# A Helical Minibinder at the Surface of a DUF4336 Protein

A leucine in a short loop between strands is the landmark of this site on the target, a DUF4336 domain-containing protein from Alphaproteobacteria. A minibinder of 66 residues surrounds it with two helices and a C-terminal tail. All structures and outcomes described here are computed predictions, and no binding has been measured.

Target sequence: MFSADPYPPLNVPKPLADDIWIVDGPVVRMRYALGSTLPFSTRMTIVRLSGDRLWVHSPTELTDELTASVSKLGEVAFLVAPNRIHWMSLAAWQRAFPAAVTHAAPGVETNAKEGGFRIDAMLGGSAPDGWAGEIDQVVVPGDILTEVEFFHRGSRTLILTDLIENFEPDHLHGFLAHTLMGLGGVVDPHGSTPRDLRFVFKPKDQVRRAAKMMVDWAPERVILAHGRCYLENATEELKRALAWTGFDRT

Starting binder sequence: MTLKEKMKLIKKAYQEAFKRVKEVNREGTSPENRKEATELVELVFDLLDLYTEVWYLNGGEDDDVY

The predicted pose of the binder on its target:
Amino acid sequence: MFSADPYPPLNVPKPLADDIWIVDGPVVRMRYALGSTLPFSTRMTIVRLSGDRLWVHSPTELTDELTASVSKLGEVAFLVAPNRIHWMSLAAWQRAFPAAVTHAAPGVETNAKEGGFRIDAMLGGSAPDGWAGEIDQVVVPGDILTEVEFFHRGSRTLILTDLIENFEPDHLHGFLAHTLMGLGGVVDPHGSTPRDLRFVFKPKDQVRRAAKMMVDWAPERVILAHGRCYLENATEELKRALAWTGFDRT
Amino acid sequence: MTLKEKMKLIKKAYQEAFKRVKEVNREGTSPENRKEATELVELVFDLLDLYTEVWYLNGGEDDDVY
């Protein structure tokens, strides 16, 4: 049996630093390549911006208990879909927080009919007025998959989605999980960009520049959507995980 | 064979390889099964690389990869 264990407790905000939380969600069957699906644990990030406005990245399954907990942190102002894979809970969050403004990476719009969600603005290489000065961003380009990465200045936290995956061996069950994730290059402590995604992100010079920008931000923390986050030695772990991009070449 | 026809064949081969690795995984963890599963996973990644290459050559048209 292939499975990747989630990170209990689920569906509760877990503080990482002032004004930033992660929420570990349930296992969800997510798109893998070419019509296949795999069961992945899910994770969202919540940043509290000035004015107690909440910025919610890659929203996970919404429960009544999570709605109540999130509402105690502030008002949900922004929902962020960082790539075309991480959108499945958007409709539920929009129903619960109808005033929230949804920003989505290029490619997410192809899922809007299926997902029953709206997109209010497209993400690009510059922070919009809503979070400019508080969260920086950079695009990791690709016609097949685009991912937008974010840096929370206040906590010095880099927020990624699938650019780096880092599954812990103790969380992977079954020979298939270990073999697929191991050969895919995404098993802790060697987590990196999944082997299949390295060919997806193009053009390579723009990917290299995005990686260099993220390394130059010198994050103290790196949040991943899947697996163990880098909460210590984060810049060094980031350099190792993104070495394949050639970010350190002139 | 057109680029679209090549993509369709590669996708089918990927789907069959992925199905086979799941079957081998259910048959048990013998050294023979582990070897076959490893070879099939390598094939899965090679087919994805090839599909991506042909997808770009075809102008980025046709089915979504993800």

That leucine is the target's Leu34. The binder's Lys11, Tyr14, Leu48 and Tyr51 lie against it, while Gln15 and the backbone of Val65 form hydrogen bonds with its main chain. On one side, the site extends to a helical stretch of the target running from Phe175 to Gly184. On the other, it takes in a loop bearing Ile144 and a helical segment from Arg195 to Val200.

Each variant carries one mutation in the binder and is compared with the running best, which is initially the starting design.

## The binder's C-terminal tyrosines

Relative to the running best, Tyr56Leu makes the predicted interaction with the target weaker. Near the end of the binder's second helix, Tyr56 rests against the target's Asp143, Ile144 and Lys202 and forms a hydrogen bond with the backbone of Val200. Leucine only grazes Asp143 and Lys202, and the salt bridge between binder Asp64 and target Arg84 also disappears. The shorter side chain probably cannot span the surface that the ring covers.

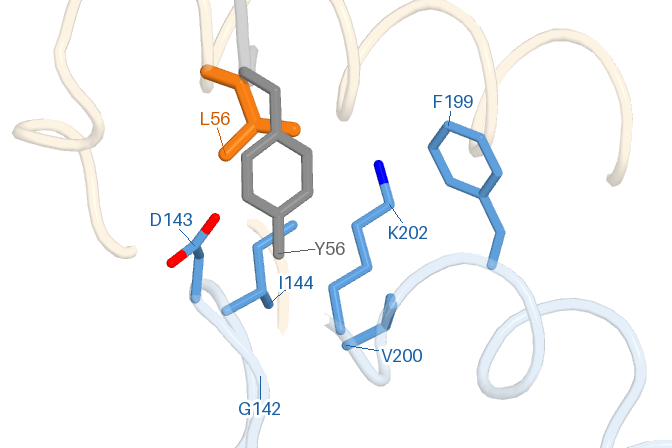
Tyr56Leu is shown with the old side chain in gray, the new one in orange, and target residues including Asp143, Ile144, Val200 and Lys202 in blue. Throughout, dashed lines are the polar contacts of just the one model drawn; the text goes by what most predictions agree on, which may be fewer bonds.

If Tyr66Phe is made, the binder is expected to bind the target worse. Tyr66 ends the binder's tail, lying among the target's Tyr32, Ala33, Ile85, Ile144 and Leu197 and forming a hydrogen bond with Asp196. Phenylalanine gives up that bond and the contacts with Ala33 and Leu197, although it reaches target Leu145. Binder Tyr56 also parts from target Ile144, and binder Asp64 from target Arg84. The hydroxyl group appears to help seat the ring, and perhaps the tail with it.

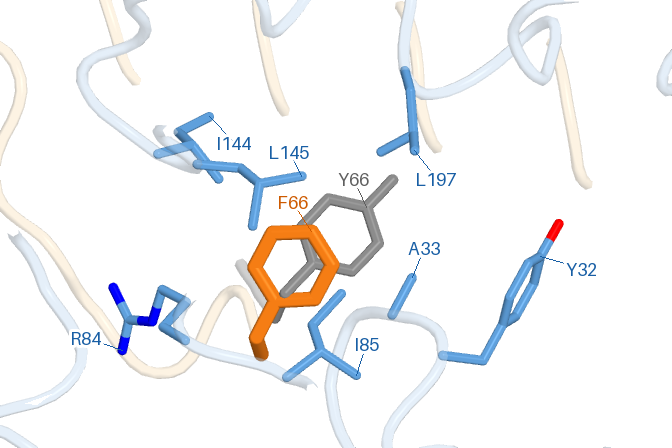
Tyr66Phe is shown among the target's Tyr32, Ile85, Ile144, Leu145 and Leu197.

## Along the target's helical face

With Arg34Lys, the binder's predicted engagement with the target likely remains steady. Either side chain at this position of the second helix leans on the target's Phe175, plausibly through the hydrocarbon stem that both possess. The hydrogen bond from binder Gln15 to the backbone of target Leu34 is lost at no evident cost. The running best keeps its arginine.

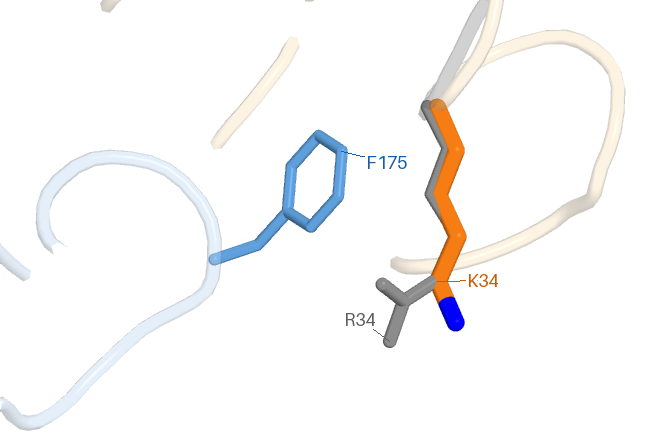
Arg34Lys is shown beside the target's Phe175.

Compared with the running best, Phe18Tyr makes the modelled interaction far weaker. Phe18, on the binder's first helix, lies against the target's Ser36, with Leu38, Leu176 and Leu180 nearby. The variant cannot be placed reliably on the target, so its contacts are unknown. One reasonable inference is that these largely nonpolar surroundings offer an added hydroxyl too little in exchange for the water it must shed.

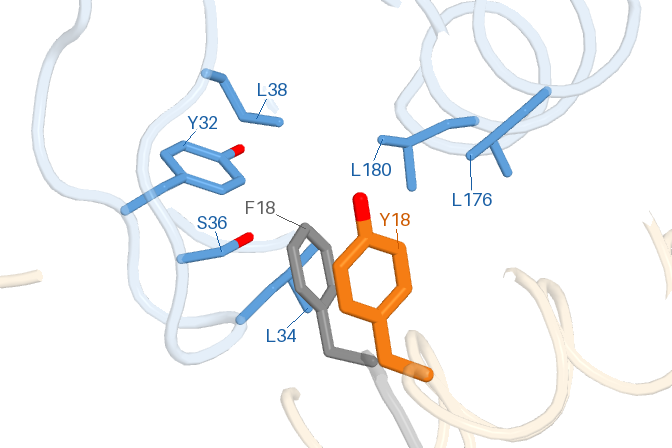
Phe18Tyr is shown with the target's Tyr32, Ser36, Leu38, Leu176 and Leu180.

If Ala37His is made, the binder is predicted to bind much worse. The methyl group of Ala37, on the second helix, touches the target's Phe175, whereas the histidine variant yields no trustworthy arrangement of the complex. A flat, polar imidazole may be a poor match in shape or chemistry for this hydrophobic patch.

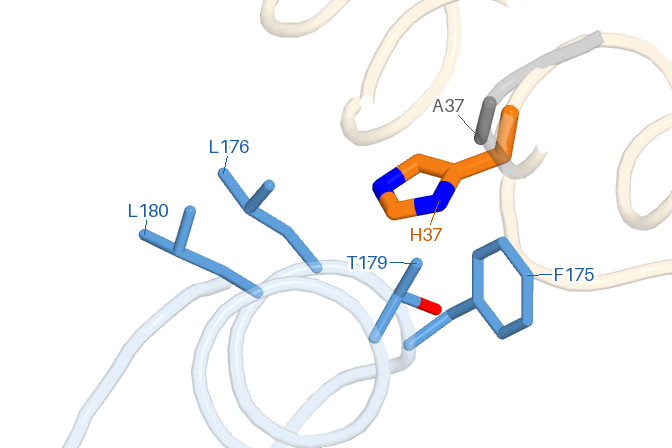
Ala37His is laid onto the earlier design's pose, next to the target's Phe175, Leu176, Thr179 and Leu180.

The Glu42Met variant's computed engagement with the target likely fades sharply. From the middle of the second helix, Glu42 lies along the target's Leu183 and forms a salt bridge with Arg195. Methionine could in principle supply the nonpolar contact, but it has no charge to pair with the arginine. That loss is a plausible cause, although the variant's position on the target is too uncertain to confirm it.

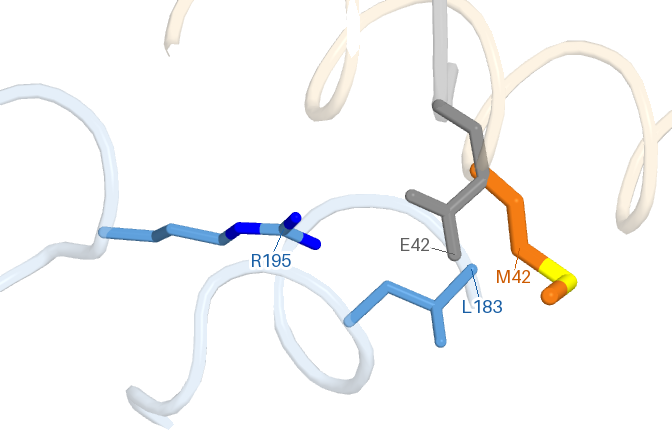
Glu42Met is shown with the target's Leu183 and Arg195.

Relative to the running best, Arg34Tyr makes the predicted interaction neither stronger nor weaker. Tyrosine meets the target's Phe175 as arginine and lysine do, which suggests that this contact does not depend on charge. Elsewhere, binder Leu48 gains a contact with target Asp196, and binder Tyr56 loses its hydrogen bond to target Val200, hinting that this bond is not essential. The mutation is not carried forward.

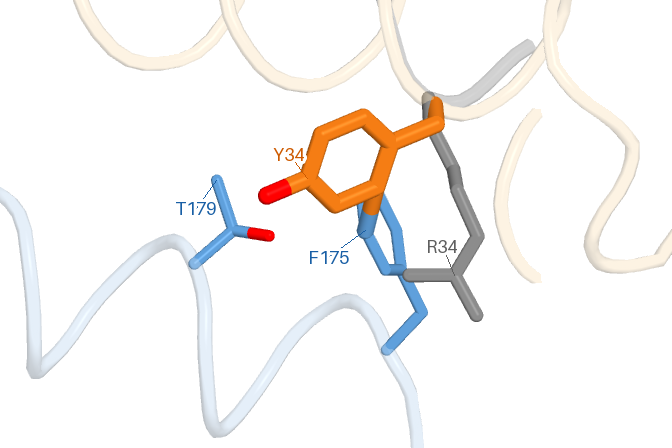
Arg34Tyr is shown near the target's Phe175 and Thr179.

## Around the target's Arg195 and Asp196

If Phe45Ser is made, the binder is expected to bind far worse. Phe45, on the second helix, bridges the target's helical segments, touching Leu180, Leu183 and Gly184 on one and Arg195 and Asp196 on the other. No dependable bound structure emerges with serine. A side chain so small and polar would presumably leave this space unfilled.

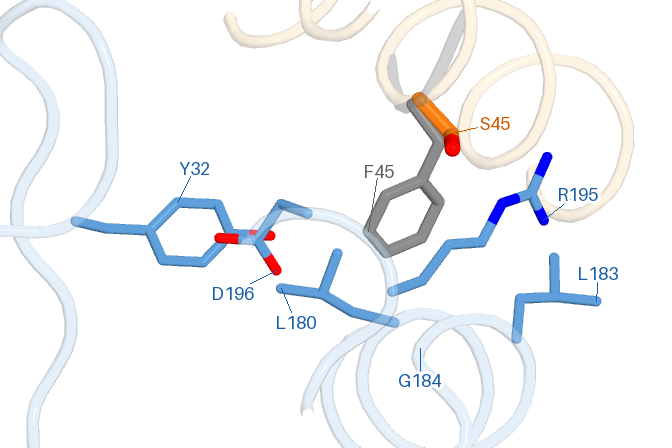
Phe45Ser is superimposed on the earlier design's pose, among the target's Leu180, Leu183, Gly184, Arg195 and Asp196.

With Phe45Met, modelled engagement likely fades, though less than with serine. Methionine still reaches the target's Leu180 and Arg195 but misses Leu183, Gly184 and Asp196. Binder Glu42 also loses its hold on target Leu183 and Arg195. A new salt bridge from binder Asp49 to that arginine and a contact between binder Tyr66 and target Val200 do not make up the difference. Hydrophobicity seems to meet only part of the need, with the breadth of the ring supplying the rest.

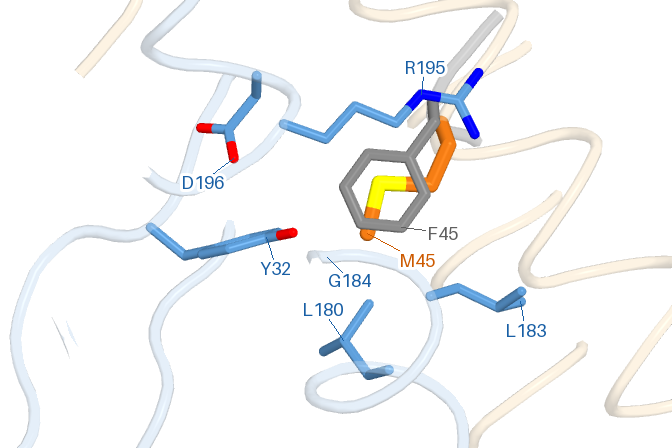
Phe45Met is shown with the target's Leu180, Leu183, Gly184, Arg195 and Asp196.

Against the running best, Tyr66Glu makes the computed interaction much weaker. The variant has no well-defined placement from which to read contacts. Glutamate removes the ring that lies among the target's Tyr32, Ile85 and Ile144, and it would bring a negative charge near Asp196. Together with the milder loss for phenylalanine, this suggests that both ring and hydroxyl contribute.

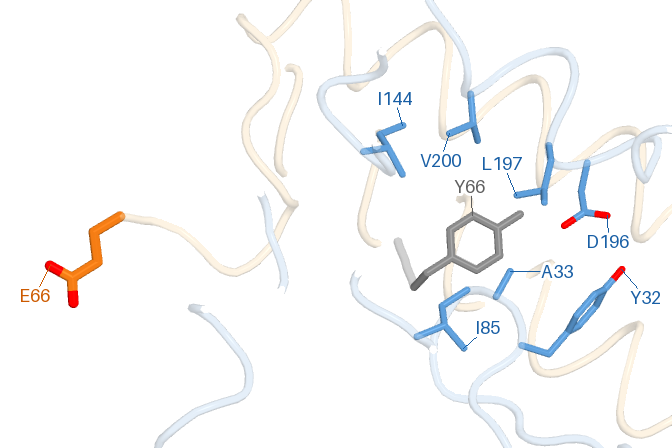
Tyr66Glu is laid onto the earlier design's pose, with the target's Tyr32, Ile85, Ile144, Asp196 and Leu197.

## The target's strands and the flanks of the site

If Phe18His is made, the binder is predicted to bind far worse. Histidine replaces the phenyl ring beside the target's Ser36 with a smaller, more polar one, and the complex can no longer be modelled with confidence. Since tyrosine fares similarly, aromatic character alone appears insufficient, and the position probably favors a wholly nonpolar side chain.

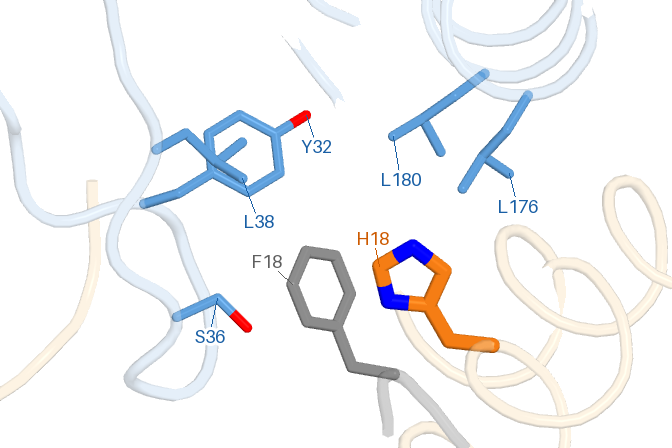
Phe18His is shown near the target's Tyr32, Ser36, Leu38, Leu176 and Leu180.

The Lys22Phe variant's predicted engagement with the target likely intensifies. Lys22, on the first helix, scarcely reaches the target's Leu176, whereas phenylalanine settles against both Leu176 and Phe2. The added hydrophobic packing apparently outweighs the loss of the hydrogen bond from binder Asn25 to the backbone of target Leu176. This variant becomes the running best.

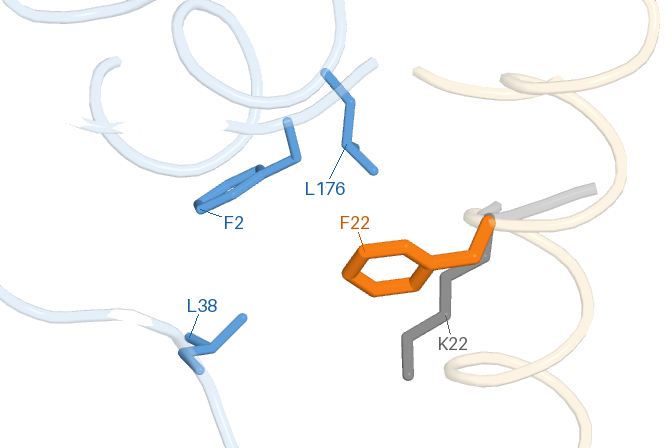
Lys22Phe is shown with the target's Phe2, Leu38 and Leu176.

Relative to this new running best, Val41Ala leaves the modelled interaction about as strong. Val41, on the second helix, touches the target's Thr179, Leu180 and Leu183, and alanine retains only Leu180. Binder Phe18 and Tyr56 lose contact with target Tyr32 and Asp143, respectively, while binder Asp49 gains a salt bridge to target Arg195. The contacts do not clearly explain why the lost packing costs so little. Valine is retained.

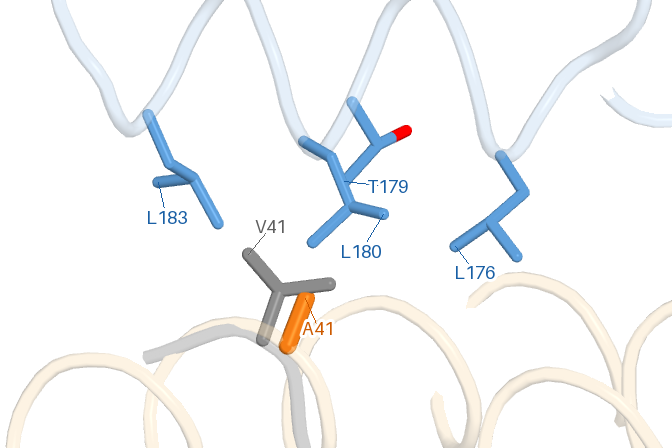
Val41Ala is shown facing the target's Leu176, Thr179, Leu180 and Leu183.

If Asp64Glu is made, the binder is expected to bind about equally well. In the running best, unlike the starting design, Asp64 of the tail makes no consistent contact with the target. The longer glutamate lies against target Arg84, forms a salt bridge with it and makes a hydrogen bond to Thr110. Such polar pairings may only repay the cost of displacing water and ordering a flexible side chain. Aspartate stays.

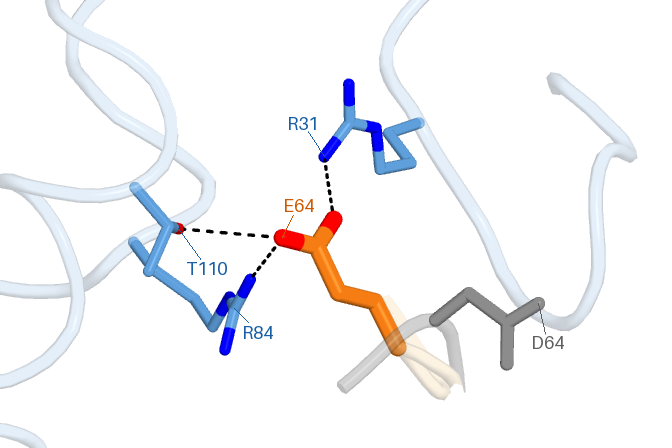
Asp64Glu is shown with the target's Arg31, Arg84 and Thr110.

With Gln15Tyr, computed engagement likely fades. Gln15, on the first helix, forms a hydrogen bond with the backbone of target Leu34. Tyrosine keeps that bond and adds both packing and a backbone hydrogen bond at target Gly35, so the contacts do not account for the decline. The mutation is set aside.

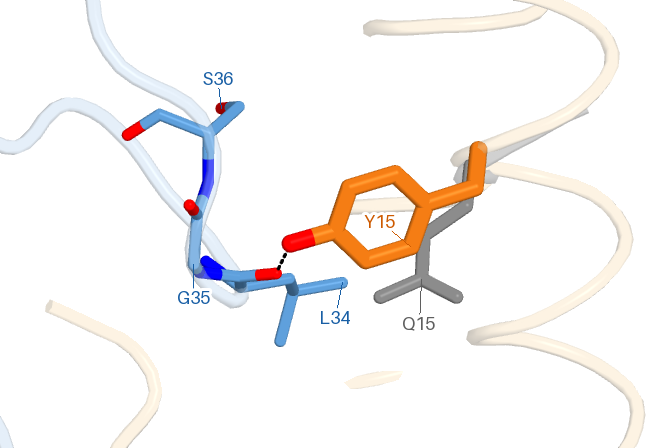
Gln15Tyr is shown beside the target's Leu34, Gly35 and Ser36.

Relative to the running best, Ala37Ile makes the predicted interaction far stronger. Where alanine touches only the target's Phe175, isoleucine covers Leu176 as well. The contrast with histidine suggests that there is room for a larger side chain, provided it is nonpolar and suitably shaped. This variant becomes the running best.

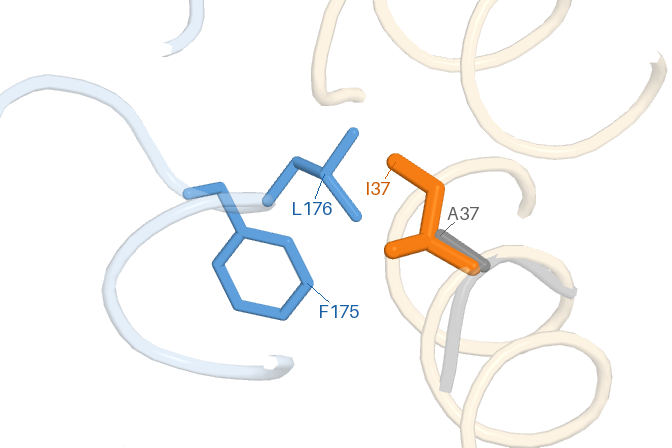
Ala37Ile is shown with the target's Phe175 and Leu176.

## The interface as a whole

The best design overall is Lys22Phe/Ala37Ile. It is predicted to bind far better than the starting design, and its interface is modelled with confidence.

Final binder sequence: MTLKEKMKLIKKAYQEAFKRVFEVNREGTSPENRKEITELVELVFDLLDLYTEVWYLNGGEDDDVY

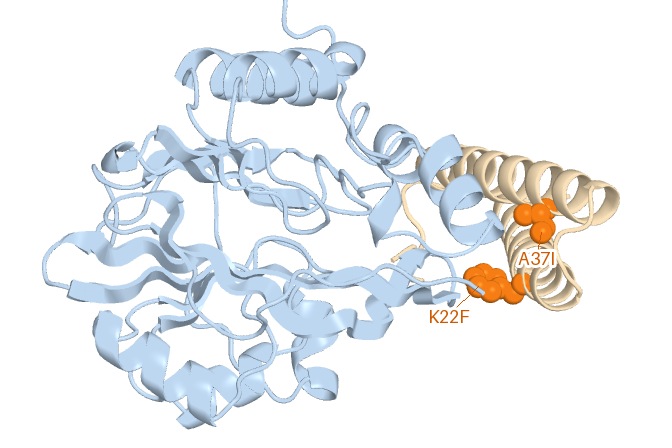
The whole final complex is shown with the target in pale blue, the binder in pale orange and the side chains introduced by Lys22Phe/Ala37Ile as orange spheres.

The predictions favor a binder that covers the target's Phe2, Phe175 and Leu176 with nonpolar side chains, here phenylalanine at binder position 22 and isoleucine at 37. They also favor phenylalanine at 18 beside the target's strands, phenylalanine at 45 between its helical segments, and glutamate at 42 opposite its Arg195. Tyrosine is preferred at binder positions 56 and 66, where both rings meet target Ile144 and the hydroxyl of Tyr66 reaches target Asp196. Beside target Leu34, glutamine at binder position 15 fares better than tyrosine, while the other binder residues around that leucine remain untested.

Binder positions 34, 41 and 64 tolerate the replacements tried, and extra polar contacts alone do not ensure better predicted binding. The changes to avoid are polar rings at 18 or 37, loss of the ring at 45, 56 or 66, removal of the hydroxyl at 66, and loss of the negative charge at 42.